# Designing a nanobody against ribosomal protein bL21

The target is bL21, a protein of the large ribosomal subunit, from Candidatus Coatesbacteria. The site lies across several strands and their neighboring loops, mixing hydrophobic side chains with polar and charged ones.

Target sequence, which may cover only one domain: MKAIVEIGGTQHIVEIGQEIVINRVEVPVGDDVVCDRVLGIIEDGDKVKVGKPVIEKSKVVFEVAEHIRGPKVIAFKFKKRKDYHKKKGHRQDLTRLKVKDIKV

Starting nanobody: DVQLVESGGGLVQPGGSLRLSCAASGDIFEILLTGWYRQAPGKQRELVATIFSNGATRYADSVKGRFTISRDNAKNTVYLQMNSLRPEDTAVYYCNAILKTRSGKYGQYWGQGTLVTVSS

Numbering runs sequentially along each chain, without an antibody scheme. All structures and binding outcomes here are computed, not measured. Each mutant is built on the current lead, the best design so far, and compared with it. The starting nanobody is the first lead.

## Leu33Tyr

Changing the binder's Leu33 to tyrosine is predicted to impair binding severely. This CDR1 leucine rests against target Ile4, a natural hydrophobic pairing, whereas the mutant has no reliable bound pose. A rigid ring with a polar tip may be too much for the space.

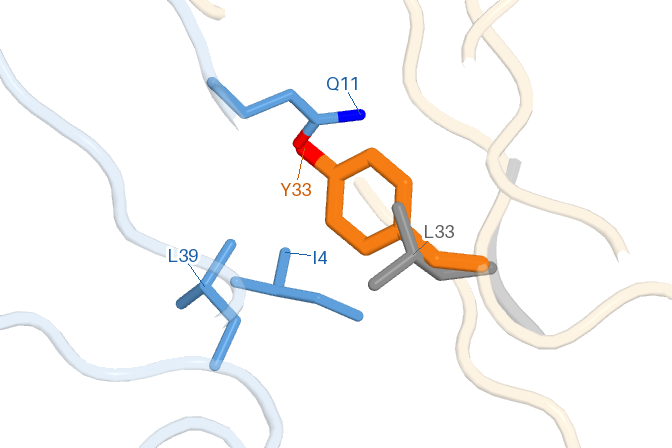
Leu33Tyr overlaid on the lead's pose near target Ile4, Gln11 and Leu39, with the old side chain gray, the new one orange and target residues blue. The close-ups each come from a single predicted structure, whose polar contacts are dashed; the text goes by what most predictions agree on, which may be fewer bonds.

## Leu33Thr

Leu33Thr underperforms by a wide margin in silico, and its placement is uncertain too. Threonine is shorter and more polar than leucine, so it may not cover target Ile4. With both a larger and a smaller residue faring badly, the position seems to need leucine's size and nonpolar character.

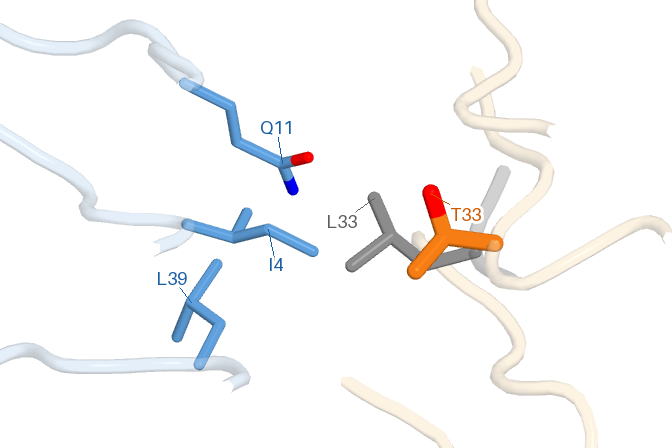
Leu33Thr beside target Ile4, Gln11 and Leu39.

## Gln108Asp

In CDR3, Gln108Asp is predicted to destabilize the complex. The binder's glutamine hydrogen-bonds to the backbone of target Gln11, while the aspartate version cannot be placed with confidence. Aspartate brings a negative charge and cannot donate a side-chain hydrogen bond, either of which could matter here.

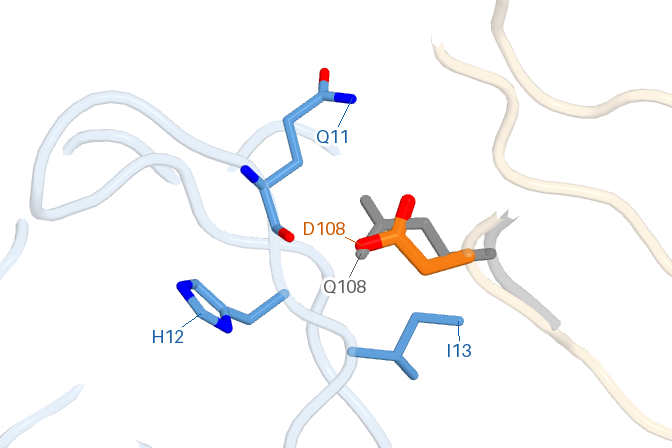
Gln108Asp beside target Gln11, His12 and Ile13.

## Ser53Thr and Asn54Asp

Together, Ser53Thr and Asn54Asp in CDR2 are predicted to impair binding. The binder's Ser53 only grazes target Val50, but Asn54 lies against Val50 and Lys52 and hydrogen-bonds to the Gly51 backbone. The mutant has no dependable pose. Losing the amide is a plausible cause, though the two changes cannot be separated.

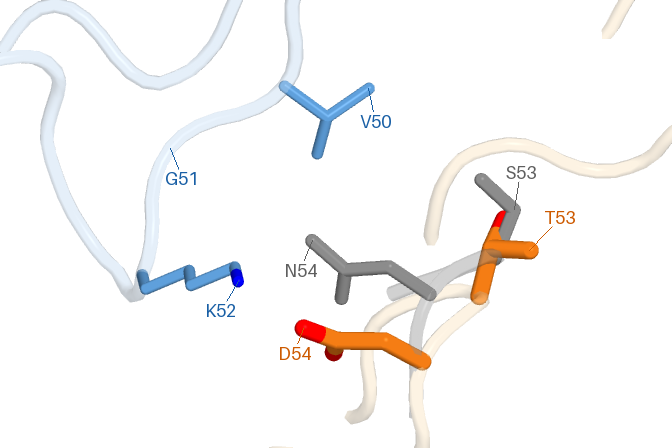
Ser53Thr and Asn54Asp beside target Val50, Gly51 and Lys52.

## Ala56Leu and Ile98Val

A large loss of binding is predicted for Ala56Leu with Ile98Val. In the lead, CDR2's Ala56 touches target Lys52, and CDR3's Ile98 meets target Ile4 and Ile13. No clear arrangement emerges for the mutant. Leucine might crowd the first contact, or the shorter valine might loosen the second.

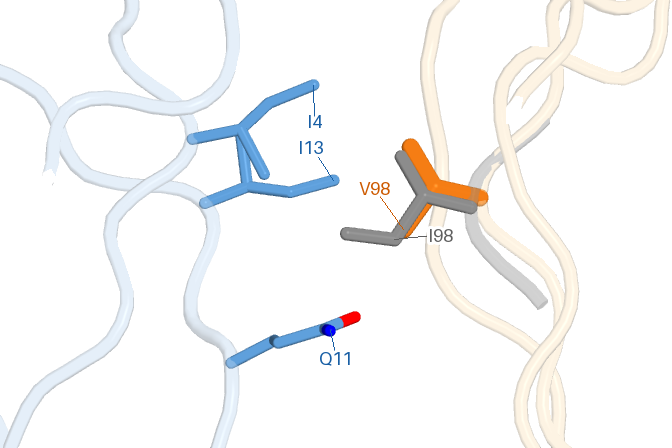
Ile98Val beside target Ile4, Gln11 and Ile13.

## Leu33Gly and Asn54Ala

The combination of Leu33Gly and Asn54Ala is predicted to destabilize the complex greatly, leaving its geometry unresolved. It removes both the leucine that meets target Ile4 and the amide that bonds to the target's Gly51 backbone. This fits the earlier sensitivity of position 33, but either loss could contribute.

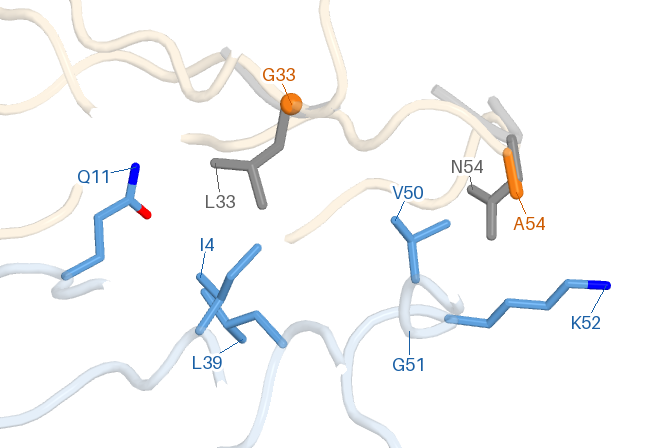
Leu33Gly and Asn54Ala overlaid on the lead's pose near target Ile4, Gln11, Leu39, Val50, Gly51 and Lys52.

## Lys100Gly

With Lys100Gly, the nanobody underperforms in silico. The CDR3 lysine forms a salt bridge with target Asp46, and the mutant finds no convincing pose. Glycine gives up the positive charge and may also make the loop more flexible.

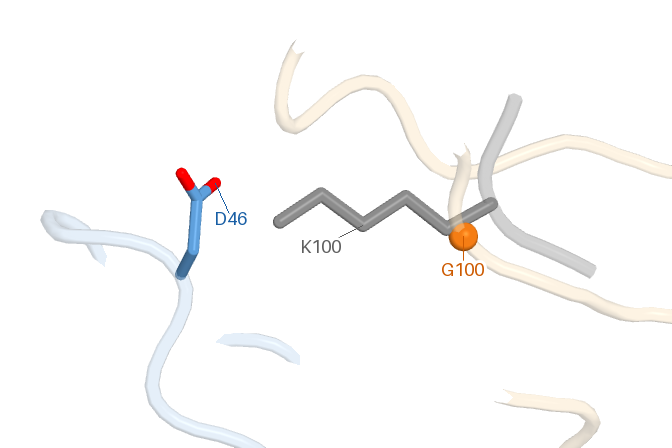
Lys100Gly beside target Asp46.

## Tyr106Arg

Tyr106Arg, also in CDR3, is predicted to impair binding. Tyrosine lays its ring against target Ile42 and Val48, while the arginine mutant's position remains in doubt. A flexible, charged side chain is probably a poor cover for these hydrophobic residues.

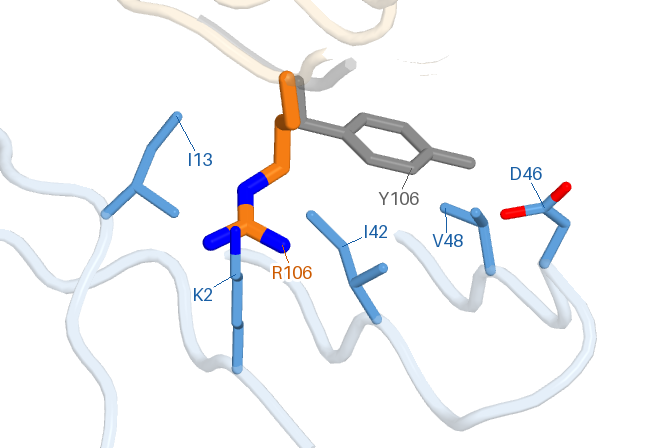
Tyr106Arg overlaid on the lead's pose near target Lys2, Ile13, Ile42, Asp46 and Val48.

## Lys100Leu

The complex is predicted to be less stable with Lys100Leu, again without a trustworthy pose. Leucine keeps some of lysine's hydrocarbon bulk but cannot pair with target Asp46. Since glycine also falls short, the missing charge is the simplest shared explanation.

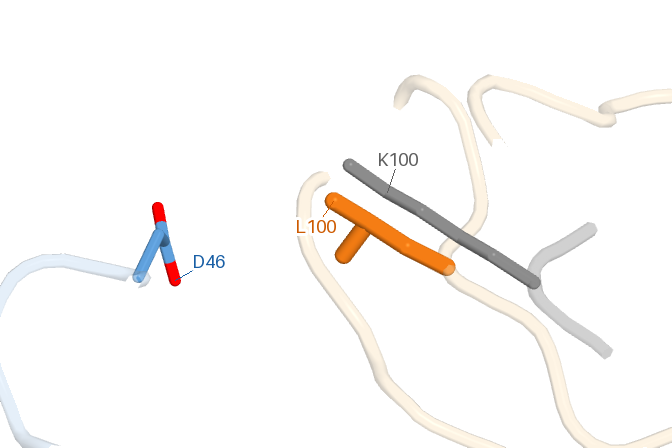
Lys100Leu beside target Asp46.

## Ser53Asn

Ser53Asn underperforms the current lead in silico and cannot be positioned reliably. The binder's serine makes only glancing contact with target Val50, so the contacts do not explain the result. A larger side chain might disturb the shape of CDR2.

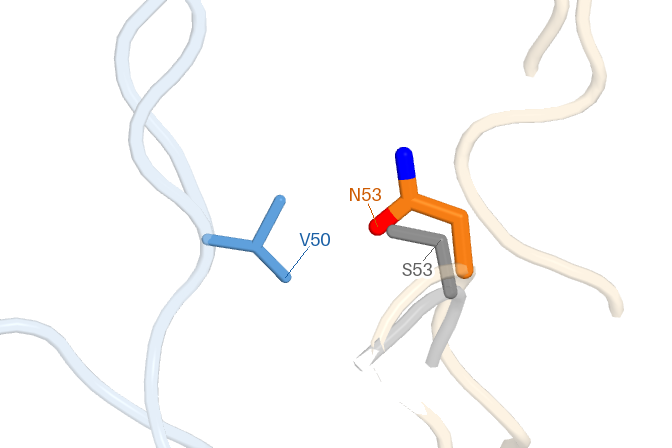
Ser53Asn beside target Val50.

## Leu33Tyr and Gln108Asn

Pairing Leu33Tyr with Gln108Asn is predicted to impair binding sharply. The original residues contact target Ile4 and the Gln11 backbone, respectively, and the mutant's contacts are uncertain. Leu33Tyr causes a large drop by itself, so this says little about asparagine at 108.

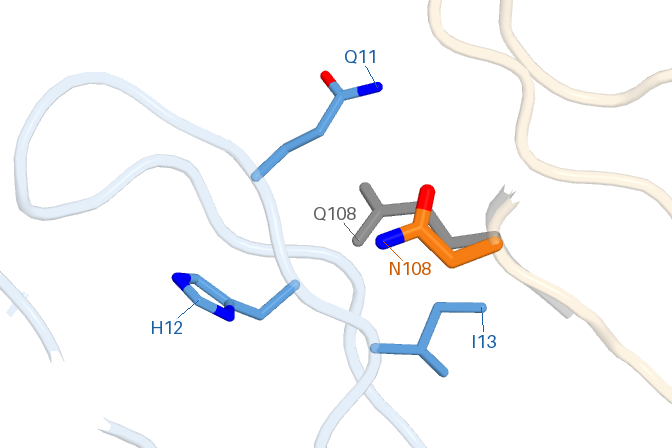
Gln108Asn overlaid on the lead's pose near target Gln11, His12 and Ile13.

## Ile98Pro

Ile98Pro is predicted to destabilize the complex drastically, and no firm pose appears. Proline lacks the reach of the isoleucine that meets target Ile4 and Ile13. It also constrains the backbone and removes its NH group, which could distort CDR3.

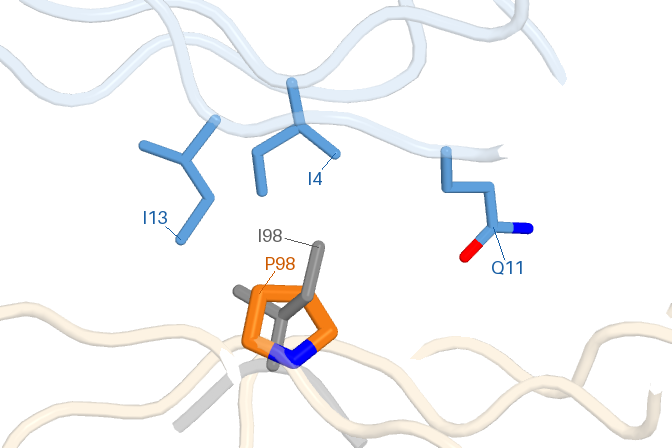
Ile98Pro beside target Ile4, Gln11 and Ile13.

## Phe52Tyr

In CDR2, Phe52Tyr underperforms in silico. The binder's phenylalanine nestles against target Leu39 and Pro53, but the tyrosine version has no well-defined placement. The added hydroxyl may be hard to fit on this nonpolar surface. The starting nanobody is still the current lead.

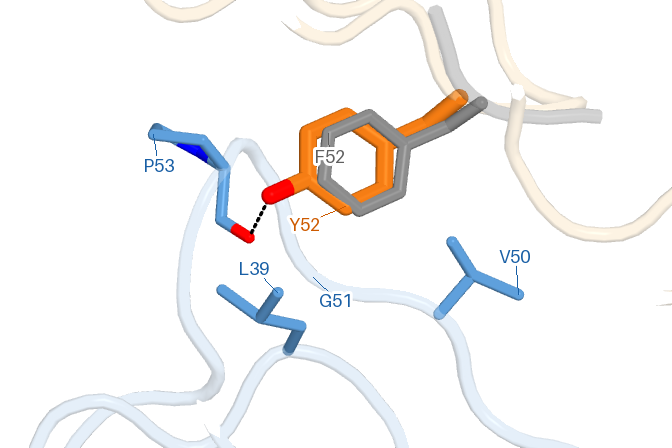
Phe52Tyr beside target Leu39, Val50, Gly51 and Pro53.

## Arg58Gln and Gln108Asn

Arg58Gln with Gln108Asn is predicted to improve binding, and this mutant becomes the current lead. The binder's Arg58 makes a salt bridge with target Glu6 but sits near the like charge of target Arg37. Neutral glutamine hydrogen-bonds to both and keeps the contact with target Pro53. Asn108 preserves the bond to the target's Gln11 backbone.

Relief of charge repulsion is an appealing explanation, although neither change is tested alone. Asparagine is also about the size of aspartate, suggesting that Gln108Asp suffers from its chemistry more than its length.

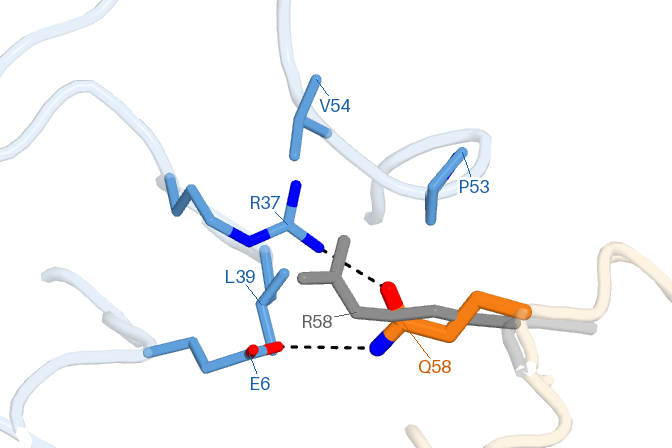
Arg58Gln beside target Glu6, Arg37, Leu39, Pro53 and Val54.

## Glu30Ser and Phe52Leu

Adding Glu30Ser and Phe52Leu gives a mutant that outperforms the current lead in silico and replaces it. Neither glutamate nor serine at CDR1 position 30 makes a lasting target contact. At 52, phenylalanine touches target Leu39 and Pro53, whereas leucine lies along Val50, Gly51 and Pro53. The smaller side chain may suit that loop better, but an indirect effect of Ser30 remains possible.

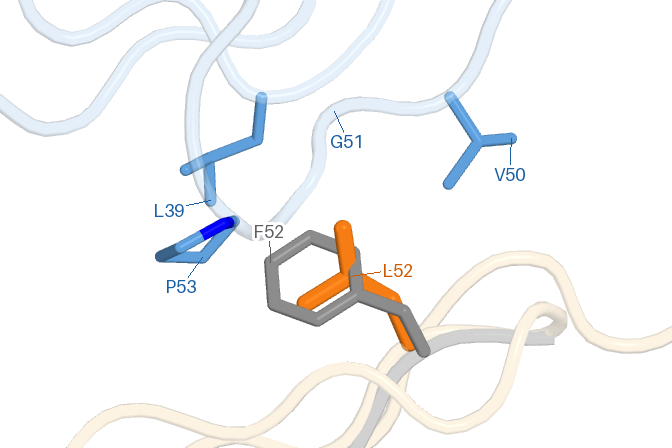
Phe52Leu beside target Leu39, Val50, Gly51 and Pro53.

## Asn96Thr

Asn96Thr, at the base of CDR3, is predicted to stabilize the complex greatly and joins the current lead. Asparagine both presses against and hydrogen-bonds to target Gln11, while threonine keeps just the hydrogen bond.

The gains appear in the framework. Binder Tyr37 now hydrogen-bonds to the backbone of target Thr10, and binder Arg45 to Thr10 and the Gly9 backbone. Meanwhile, binder Gln58 loses its bond to target Glu6. The compact threonine may let the framework settle more snugly against the target.

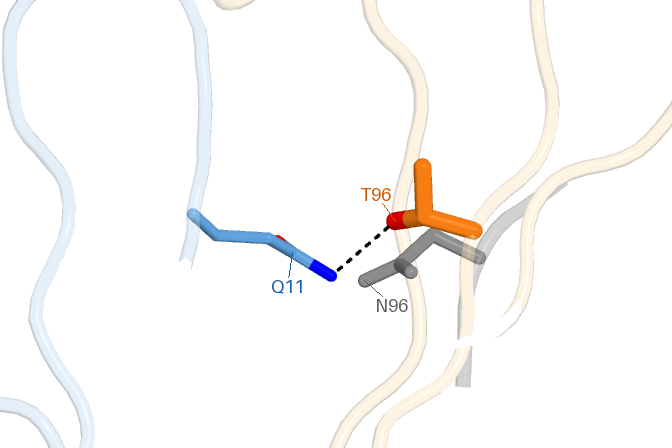
Asn96Thr beside target Gln11.

## Asn54Trp

Asn54Trp is predicted to impair binding heavily and is not kept. Tryptophan touches target Val50 but gives up asparagine's hydrogen bond to the Gly51 backbone. Farther away, the backbone of binder Arg45 loses its bond to target Asn23. The bulky ring may shift the whole nanobody, with the hydrophobic contact too small a compensation.

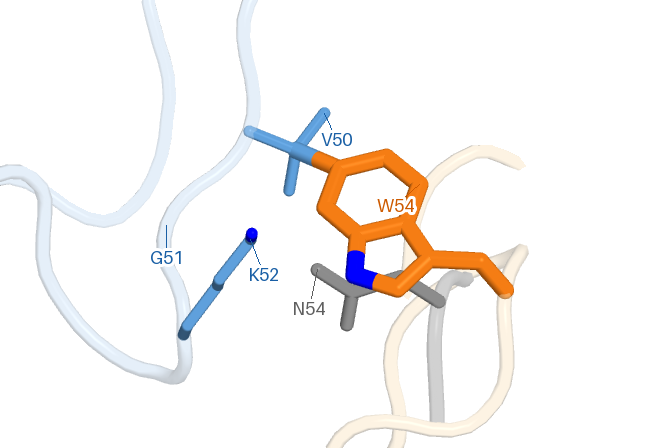
Asn54Trp beside target Val50, Gly51 and Lys52.

## What this target wants from a binder

The best design carries Glu30Ser, Phe52Leu, Arg58Gln, Asn96Thr and Gln108Asn. It far outperforms the starting nanobody in silico, and its interface is predicted with confidence.

Final sequence: DVQLVESGGGLVQPGGSLRLSCAASGDIFSILLTGWYRQAPGKQRELVATILSNGATQYADSVKGRFTISRDNAKNTVYLQMNSLRPEDTAVYYCTAILKTRSGKYGNYWGQGTLVTVSS

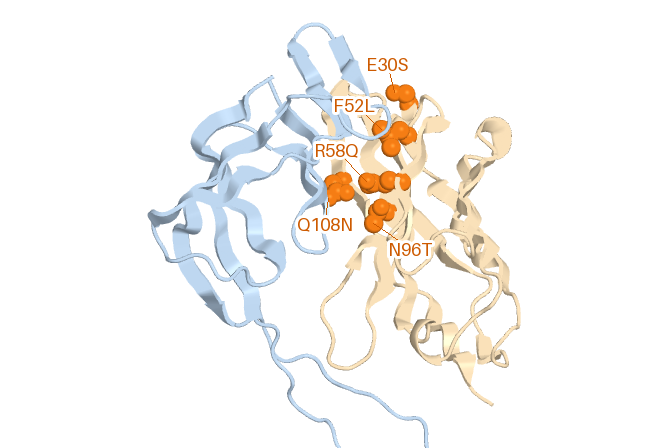
The final complex, with the target pale blue, the binder pale orange and side chains that differ from the start as orange spheres.

The predictions favor well-fitted hydrophobic side chains over the target's nonpolar patches. Binder Leu33 now rests on target Leu39, Ile98 on Ile4, Gln11 and Ile13, and Leu52 along Val50, Gly51 and Pro53. Binder Tyr106 covers Ile42 and Val48 and hydrogen-bonds to Asp46.

Around target Gly9, Thr10 and Gln11, they favor hydrogen-bonding partners: the binder's framework Tyr37 and Arg45, a compact threonine at 96 and a neutral amide at 108. Threonine at 96 is the only improvement traced to a single change. Elsewhere, the preferred design has Asn54 for the target's Gly51 backbone, a positive Lys100 for Asp46 and a neutral Gln58 beside Arg37.

The predictions argue against tyrosine or threonine at binder position 33, tyrosine at 52, enlarging Ser53, tryptophan at 54 and proline at 98. They also discourage removing the charge at 100, or introducing arginine at 106 or aspartate at 108.